The starting design was a 117-residue nanobody that had no well-defined predicted position on its target, an acyltransferase from a Gammaproteobacteria bacterium. All structures and changes in binding described here were computed, not measured. Residues are numbered sequentially along each chain, not by an antibody scheme.

Target: MQSLEGLKLGVDAERVLVGSSAENRAAALALVSQGKRFLHIYSRDLDHAIYDNPPFVEAVRKLALYSRYSQIRILVRNSEKIVSRGHGLVALAQQLSSFIQIRKPAPDHDGYNEAFLVVDKMGVLHRKLSDRYEGEVSFHAPEQAAVLVKFFDEVWELSEPDPQLRRLHI

Starting nanobody: QVQLQESGGGLVQPGGSLRLSCAASGSSVSDNDVGWYRQAPGKQREPVAISDVDGELSYAEPVKGRFTISRDNAQNKVYLQMNSLKPEDTAVYYCWLRDMETFEDSWGQGTQVTVSS

Folding the sequences together gives this model.
């Protein structure tokens, strides 16, 4: 993977390929660390290898607390691994529930197999297959971000909180 | 209502310099992200230089070392110093402000910069 050092959210449009969990983890952290308002995560199971680590959880906390207008929305299709193993980002969402919401997509979207993370409607980390790590990251892809956020919002409007996550009480 | 007014564009020879100015009203430059974008004929509008609300500066790769963005918070203005201009810098330059409470963007009407012999 090319170095992400020095790439600026909202400025650098180049697309960088990722292919491992470690590369996705680094890309997600680099994007979210520059976020000021919006974070959208669309995920099958909230990938522990990418999202369940202290640096990422702390970056999300800082984004959530950046202003009173911060909004973090997370869609998770299958919470079984979260329930059995816990997840630091889910614990954070429970602590900061006015800023961070997690919902489960309606079954109508079972045919959608992609995974993505969008920061400030500008930075995009996108995998075409949610059970693989091949993907790409860009710090300035507003057209792609708009397409993904529009889809996310359509799913979000029909989604509901996942009752399995309420029982964690962590 | 936020209004942004650019000035300072014009015709300049390669290697020359220009200083663009943007006067903002209806919102405070000090409280928001501000910057400059440009659009060449037939191309999409692209970022050139951004000064974020925390004071961090970001530049597009083609202009690094040649362009400098700055603010004057007391006069509520944003500047772009453009040195060592090249023909590929020819574009309409737009002042940009992002309101950090509402996340809405405001744009000026643009000022033409033409770099030609």
């Amino acid at each position: 993977m090319q170095s992400l050092e020095g790439l600026k959210l909202g400025v650098d449009a180049e697309r960088v390929l990722v292919g491992s969990s470690a590369e996705n983890r680094a890309a997600a952290l680099a994007l979210v660390s520059q976020g000021k308002r919006f974070l959208h995560i669309y995920s099958r199971d909230l990938d522990h290898a990418i999202y369940d680590n202290p640096p990422f959880v702390e970056a999300v906390r800082k984004l959530a607390l950046y202003s009173r207008y911060s909004q973090i929305r997370i869609l998770v299709r299958n919470s079984e691994k979260i329930v059995s193993r816990g997840h630091g980002l889910v614990a954070l969402a429970q602590q900061l529930s006015s800023f961070i919401q997690i919902r489960k997509p309606a079954p109508d979207h079972d045919g959608y197999n992609e995974a993505f993370l969008v920061v400030d409607k500008m930075g995009v980390l996108h995998r075409k297959l949610s059970d693989r790590y091949e993907g790409e990251v860009s710090f300035h892809a507003p057209e792609q971000a708009a397409v993904l956020v529009k889809f996310f919002d359509e799913v979000w409007e029909l989604s509901e909180p996942d009752p399995q996550l309420r029982r964690l009480h962590i | 209502q936020v209004q942004l007014q650019e000035s300072g564009g014009g015709l300049v020879q390669p290697g020359g310099s220009l200083r663009l100015s943007c006067a903002a009203s209806g919102s405070s430059v000090s409280d928001n992200d501000v910057g400059w974008y440009r659009q060449a004929p037939g191309k999409q509008r692209e970022p050139v230089a951004i000064s974020d609300v925390d004071g961090e500066l970001s530049y597009a790769e083609p202009v690094k070392g040649r362009f400098t963005i700055s603010r004057d918070n007391a006069q509520n203005k944003v500047y772009l110093q453009m040195n060592s201009l090249k023909p590929e810098d020819t574009a309409v330059y737009y002042c940009w402000l992002r309101d950090m409470e509402t996340f809405e963007d405001s744009w000026g009407q643009g000022t033409q910069v033409t770099v030609s012999s």

The first variant, I50L/R98K/F103Y, made conservative edits in CDR2 and CDR3, at residues with no established contacts. It was a poorer predicted binder than the start. It remained unplaced, so contacts offered no explanation.

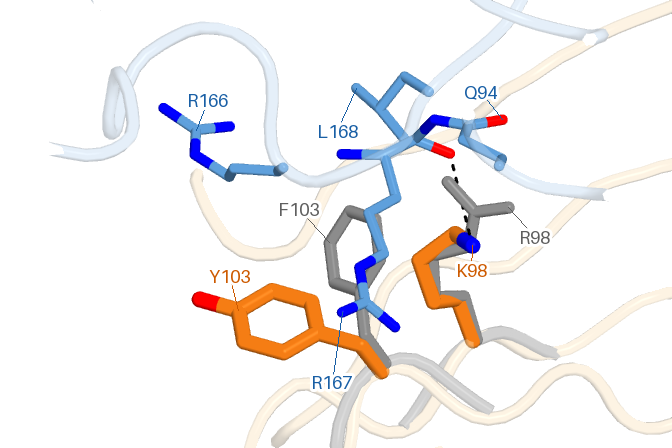
Overlay of F103Y and R98K near target Q94, R166, R167 and L168, with old side chains gray, new ones orange and target residues blue. Only one of the repeated predictions is pictured each time, with dashes for its possible hydrogen bonds; a bond that most other predictions lack is treated as absent in the text.

D52E/S58A lengthened an acid and removed a hydroxyl in CDR2, where neither residue had a known partner. This too was a poorer predicted binder than the start, and no reliable pose emerged.

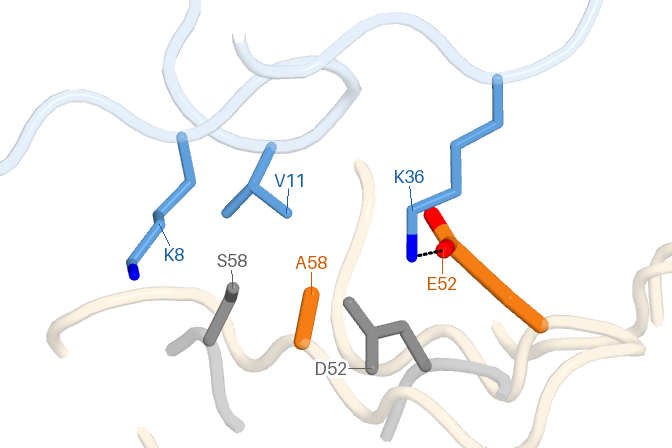
D52E and S58A beside target K8, V11 and K36.

E56Y/S58V/E101V made CDR2 and CDR3 more hydrophobic, again at positions without defined contacts. The result was a poorer predicted binder, still undocked, and the start remained the running best.

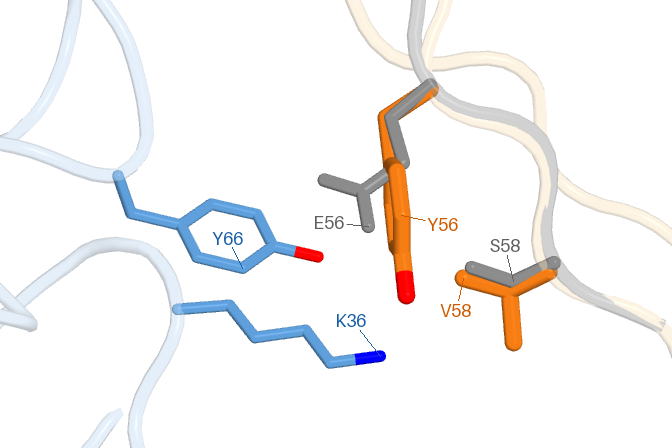
Overlay of S58V and E56Y near target K36 and Y66.

V53L/D54I/T102D put larger hydrophobic groups in CDR2 and an acid in CDR3, replacing residues with no assigned partners. It was a far better predicted binder and became the running best. In the pose that now appeared, L53 lay against target Y66 and S67, its backbone hydrogen-bonded to Y66, while I54 also leaned on Y66. D102 made no lasting contact. Covering the tyrosine probably helped anchor the nanobody, though no edit was tested alone.

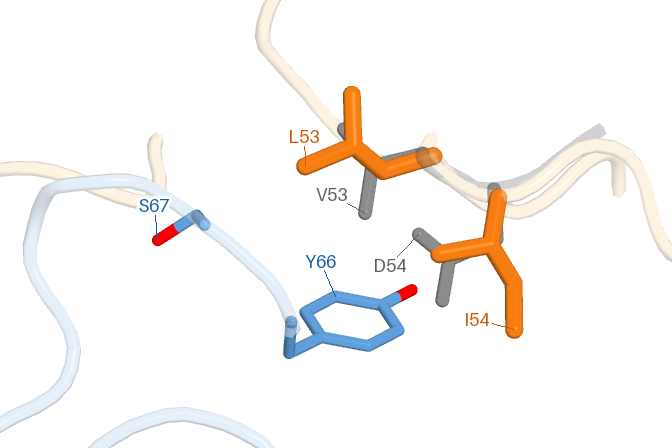
Overlay of V53L and D54I at target Y66 and S67.

D31N/L53V/E101D altered all three CDRs. D31 had grazed target R68, L53 had held Y66 and S67, and E101 had rested on Y69 with a backbone hydrogen bond to R37. The variant was a far poorer predicted binder. The pose dissolved, perhaps because the shorter side chains at 53 and 101 fell short of the target's tyrosines.

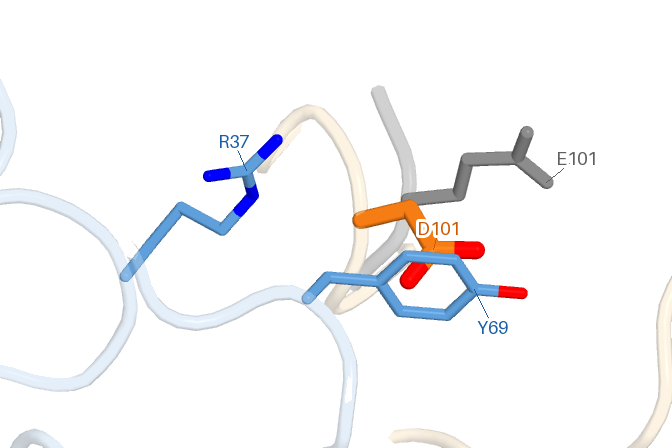
Overlay of E101D at target R37 and Y69.

In D33Q/I54V/M100H, every replaced residue had touched target Y66. D33 had also formed a salt bridge with K36, and M100 had met S67 and hydrogen-bonded to R37 through its backbone. This was a far poorer predicted binder, with no dependable placement. Losing both charge and hydrophobic cover in one area may have been the cause.

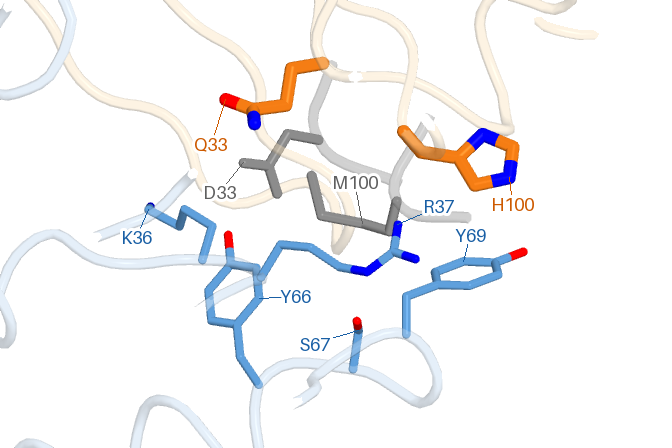
M100H and D33Q near target K36, R37, Y66, S67 and Y69.

I54D/M100F/F103W restored the original aspartate and gave CDR3 more aromatic surface. I54 had touched target Y66, M100 had engaged R37, Y66 and S67, and F103 had lain against R37, F38, D120 and M122. A better predicted binder resulted, and it became the running best. In a shifted pose, F100 spread across target K36, R37, Y66, S67 and Y69, W103 covered R37, F38 and D120, and D54 hydrogen-bonded to Y66. The nanobody's P47 and I50 reached target V11, with P47 also meeting H140, while D33 and L53 lost their hydrogen bonds to Y66. The broader packing likely outweighed those losses.

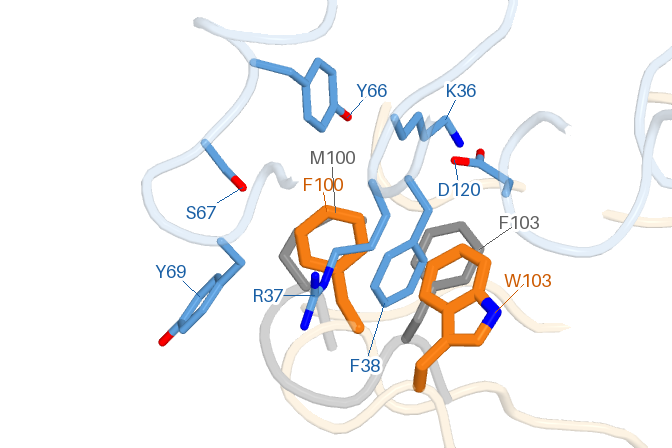
M100F and F103W among target K36, R37, F38, Y66, S67, Y69 and D120.

D52N/S58P/F100W changed the acid paired with target K36, the serine against K8, and the phenylalanine bridging K36, R37 and the tyrosines. It was a far poorer predicted binder. N52 only brushed K36, P58 met K8 and V11, and W100 packed against just K36 and Y66, adding a backbone hydrogen bond to R37. D54 replaced D33 as a partner for K36 but lost its hydrogen bond to Y66. Both the missing charge and the bulkier ring plausibly hurt.

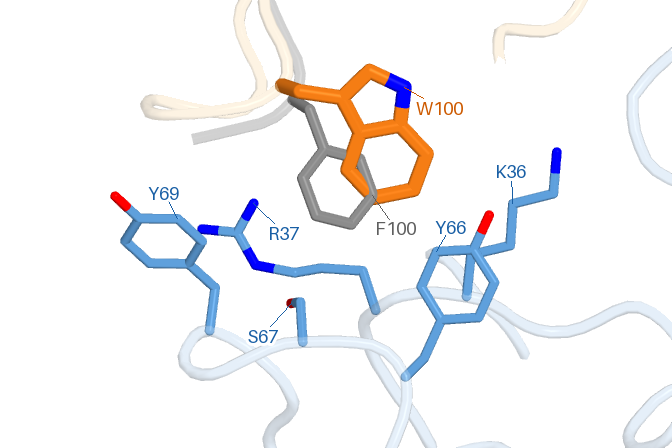
F100W beside target K36, R37, Y66, S67 and Y69.

D33S/E101V removed two acids. D33 had paired with target K36, and E101 had packed against and hydrogen-bonded to Y69, with its backbone bound to R37. The variant was a better predicted binder and took over as the running best. S33 had no persistent contact, but D54 joined D52 at K36, and V101 kept the backbone bond and the packing on Y69. D33 was apparently dispensable with other acids nearby, and valine may suit the tyrosine ring without the cost of partly burying a charge.

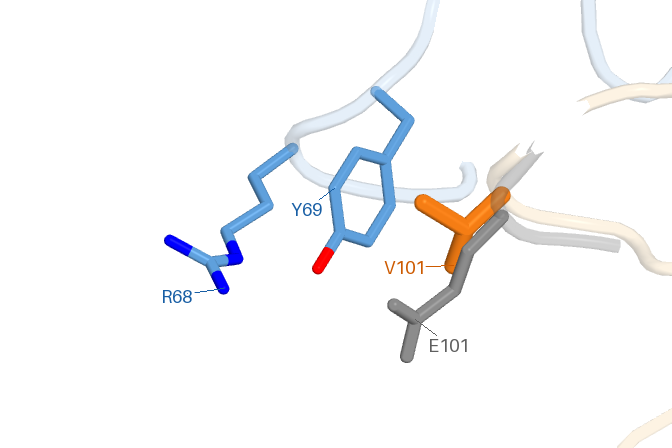
E101V next to target R68 and Y69.

D52K/Y59W/F100W reversed the charge facing target K36, enlarged a residue that skimmed V11, and replaced F100, which now added a backbone bond with R37 to its broad packing. This gave a far poorer predicted binder that could not be placed reliably. Repulsion between the new lysine and target K36 was a likely contributor.

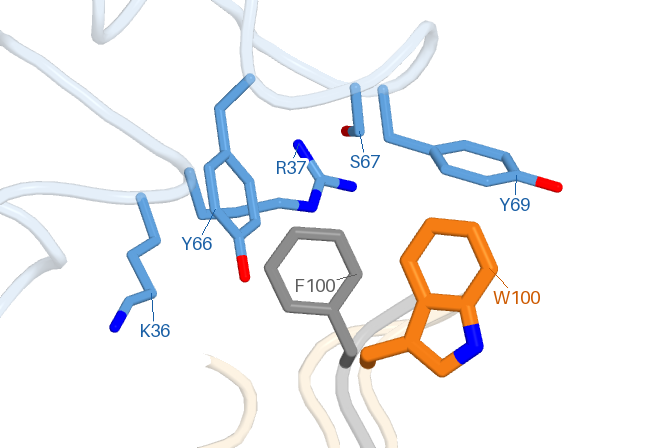
Overlay of F100W near target K36, R37, Y66, S67 and Y69.

L53F/F100W enlarged two residues that both lay against target Y66. The pair made a poorer predicted binder. F53 touched K36 and Y66, and the nanobody's E56 gained a salt bridge to K36, but W100 lost Y66 and S67. Tryptophan had now appeared at 100 in three poorer variants, suggesting an awkward fit, although it always came with other edits.

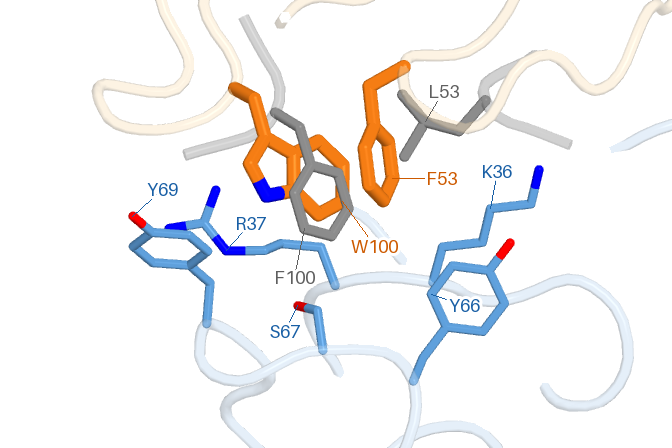
F100W and L53F around target K36, R37, Y66, S67 and Y69.

S58Y/F100I/W103Y replaced the serine against target K8 and V11, the central phenylalanine, and the tryptophan that covered R37 and F38 and hydrogen-bonded to the D120 backbone. It was a far poorer predicted binder. Y103 kept similar contacts and added M122, but I100 no longer reached K36, Y66 or S67, and Y58 left V11. The nanobody also lost P47 on H140, I50 on V11 and the D54 bridge to K36, while D52 gained one to K8. Reduced packing across the site probably explained the drop.

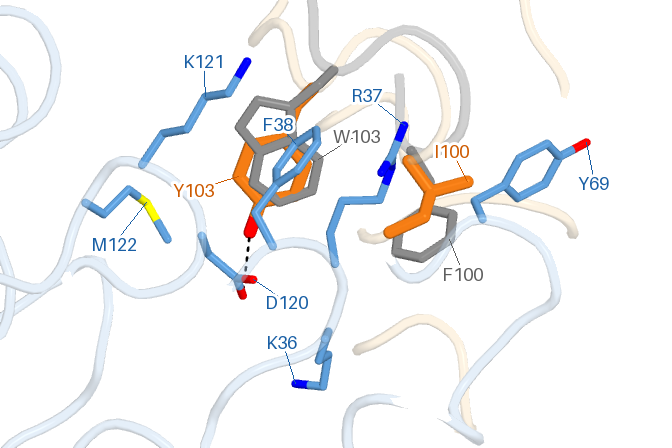
W103Y and F100I among target K36, R37, F38, Y69, D120 and M122.

L53G/R98K/F100L trimmed L53, which rested on target Y66, R98, which was marginally in reach of D120 and M122, and the widely packed F100. The outcome was a far poorer predicted binder. G53 and K98 held no stable contacts, and L100 retained only the backbone bond to R37. That bond seemingly could not make up for the lost packing around Y66.

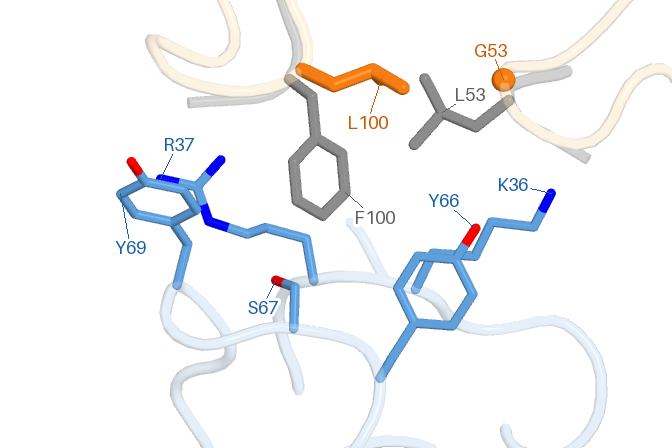
F100L and L53G near target K36, R37, Y66, S67 and Y69.

I50D/Y59L/F100N edited I50, which sat on target V11, Y59, which grazed it, and F100 in its place between R37 and the tyrosines. This was a far poorer predicted binder, lacking a defined pose. Small polar groups at 50 and 100 were presumably ill suited to the nonpolar surfaces they faced.

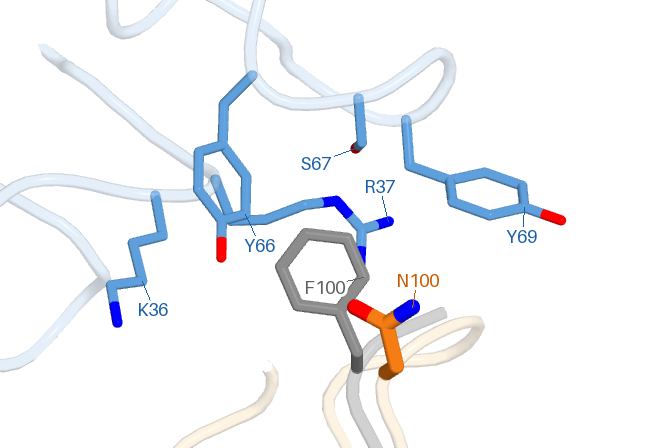
Overlay of F100N near target K36, R37, Y66, S67 and Y69.

I50V/L53M/Y59V made hydrophobic substitutions at I50 and Y59, beside target V11, and at L53, against Y66. It was an about equally good predicted binder, and the running best stayed. Each new residue kept its predecessor's contact, suggesting some freedom of shape among nonpolar side chains here.

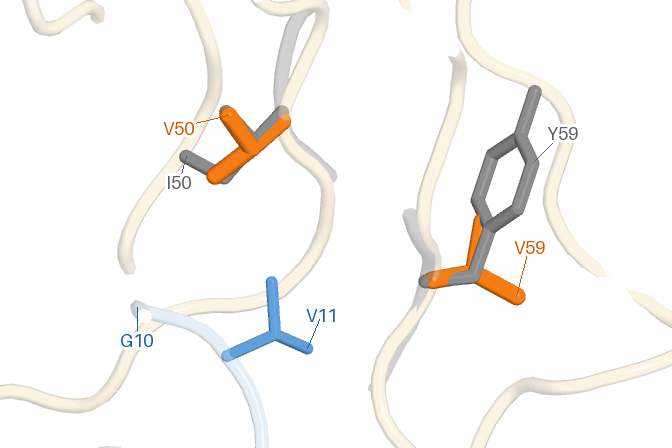
I50V and Y59V beside target G10 and V11.

The best design overall carried D33S/V53L/M100F/E101V/T102D/F103W, with position 54 back at aspartate. It was a far better predicted binder than the start and had a confidently modelled interface.

Final nanobody: QVQLQESGGGLVQPGGSLRLSCAASGSSVSDNSVGWYRQAPGKQREPVAISDLDGELSYAEPVKGRFTISRDNAQNKVYLQMNSLKPEDTAVYYCWLRDFVDWEDSWGQGTQVTVSS

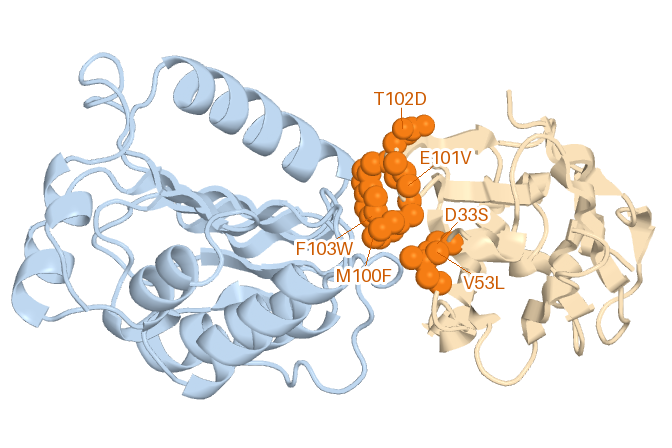
The final complex, with the target pale blue, the nanobody pale orange and side chains differing from the start as orange spheres.

On this mostly loop-built site, the predictions favored phenylalanine at nanobody position 100, spanning target K36, R37, S67, Y69 and the helical Y66. They favored valine at 101 against Y69, tryptophan at 103 over R37, F38 and D120, and backbone hydrogen bonds from 100 and 101 to R37. In CDR2 they favored leucine or methionine at 53 on Y66, and isoleucine or valine at 50 on V11, alongside framework P47. The target's lysines were met by acids, D52 and D54 at K36 and E56 at K8, with a small serine at 58 against K8 and V11.

The predictions argued against removing or reversing the charge at 52, shrinking 53, putting a charge at 50, or replacing F100 with a bulkier, aliphatic or polar residue. Because every variant combined edits, these preferences are inferences, with the most consistent support for keeping F100.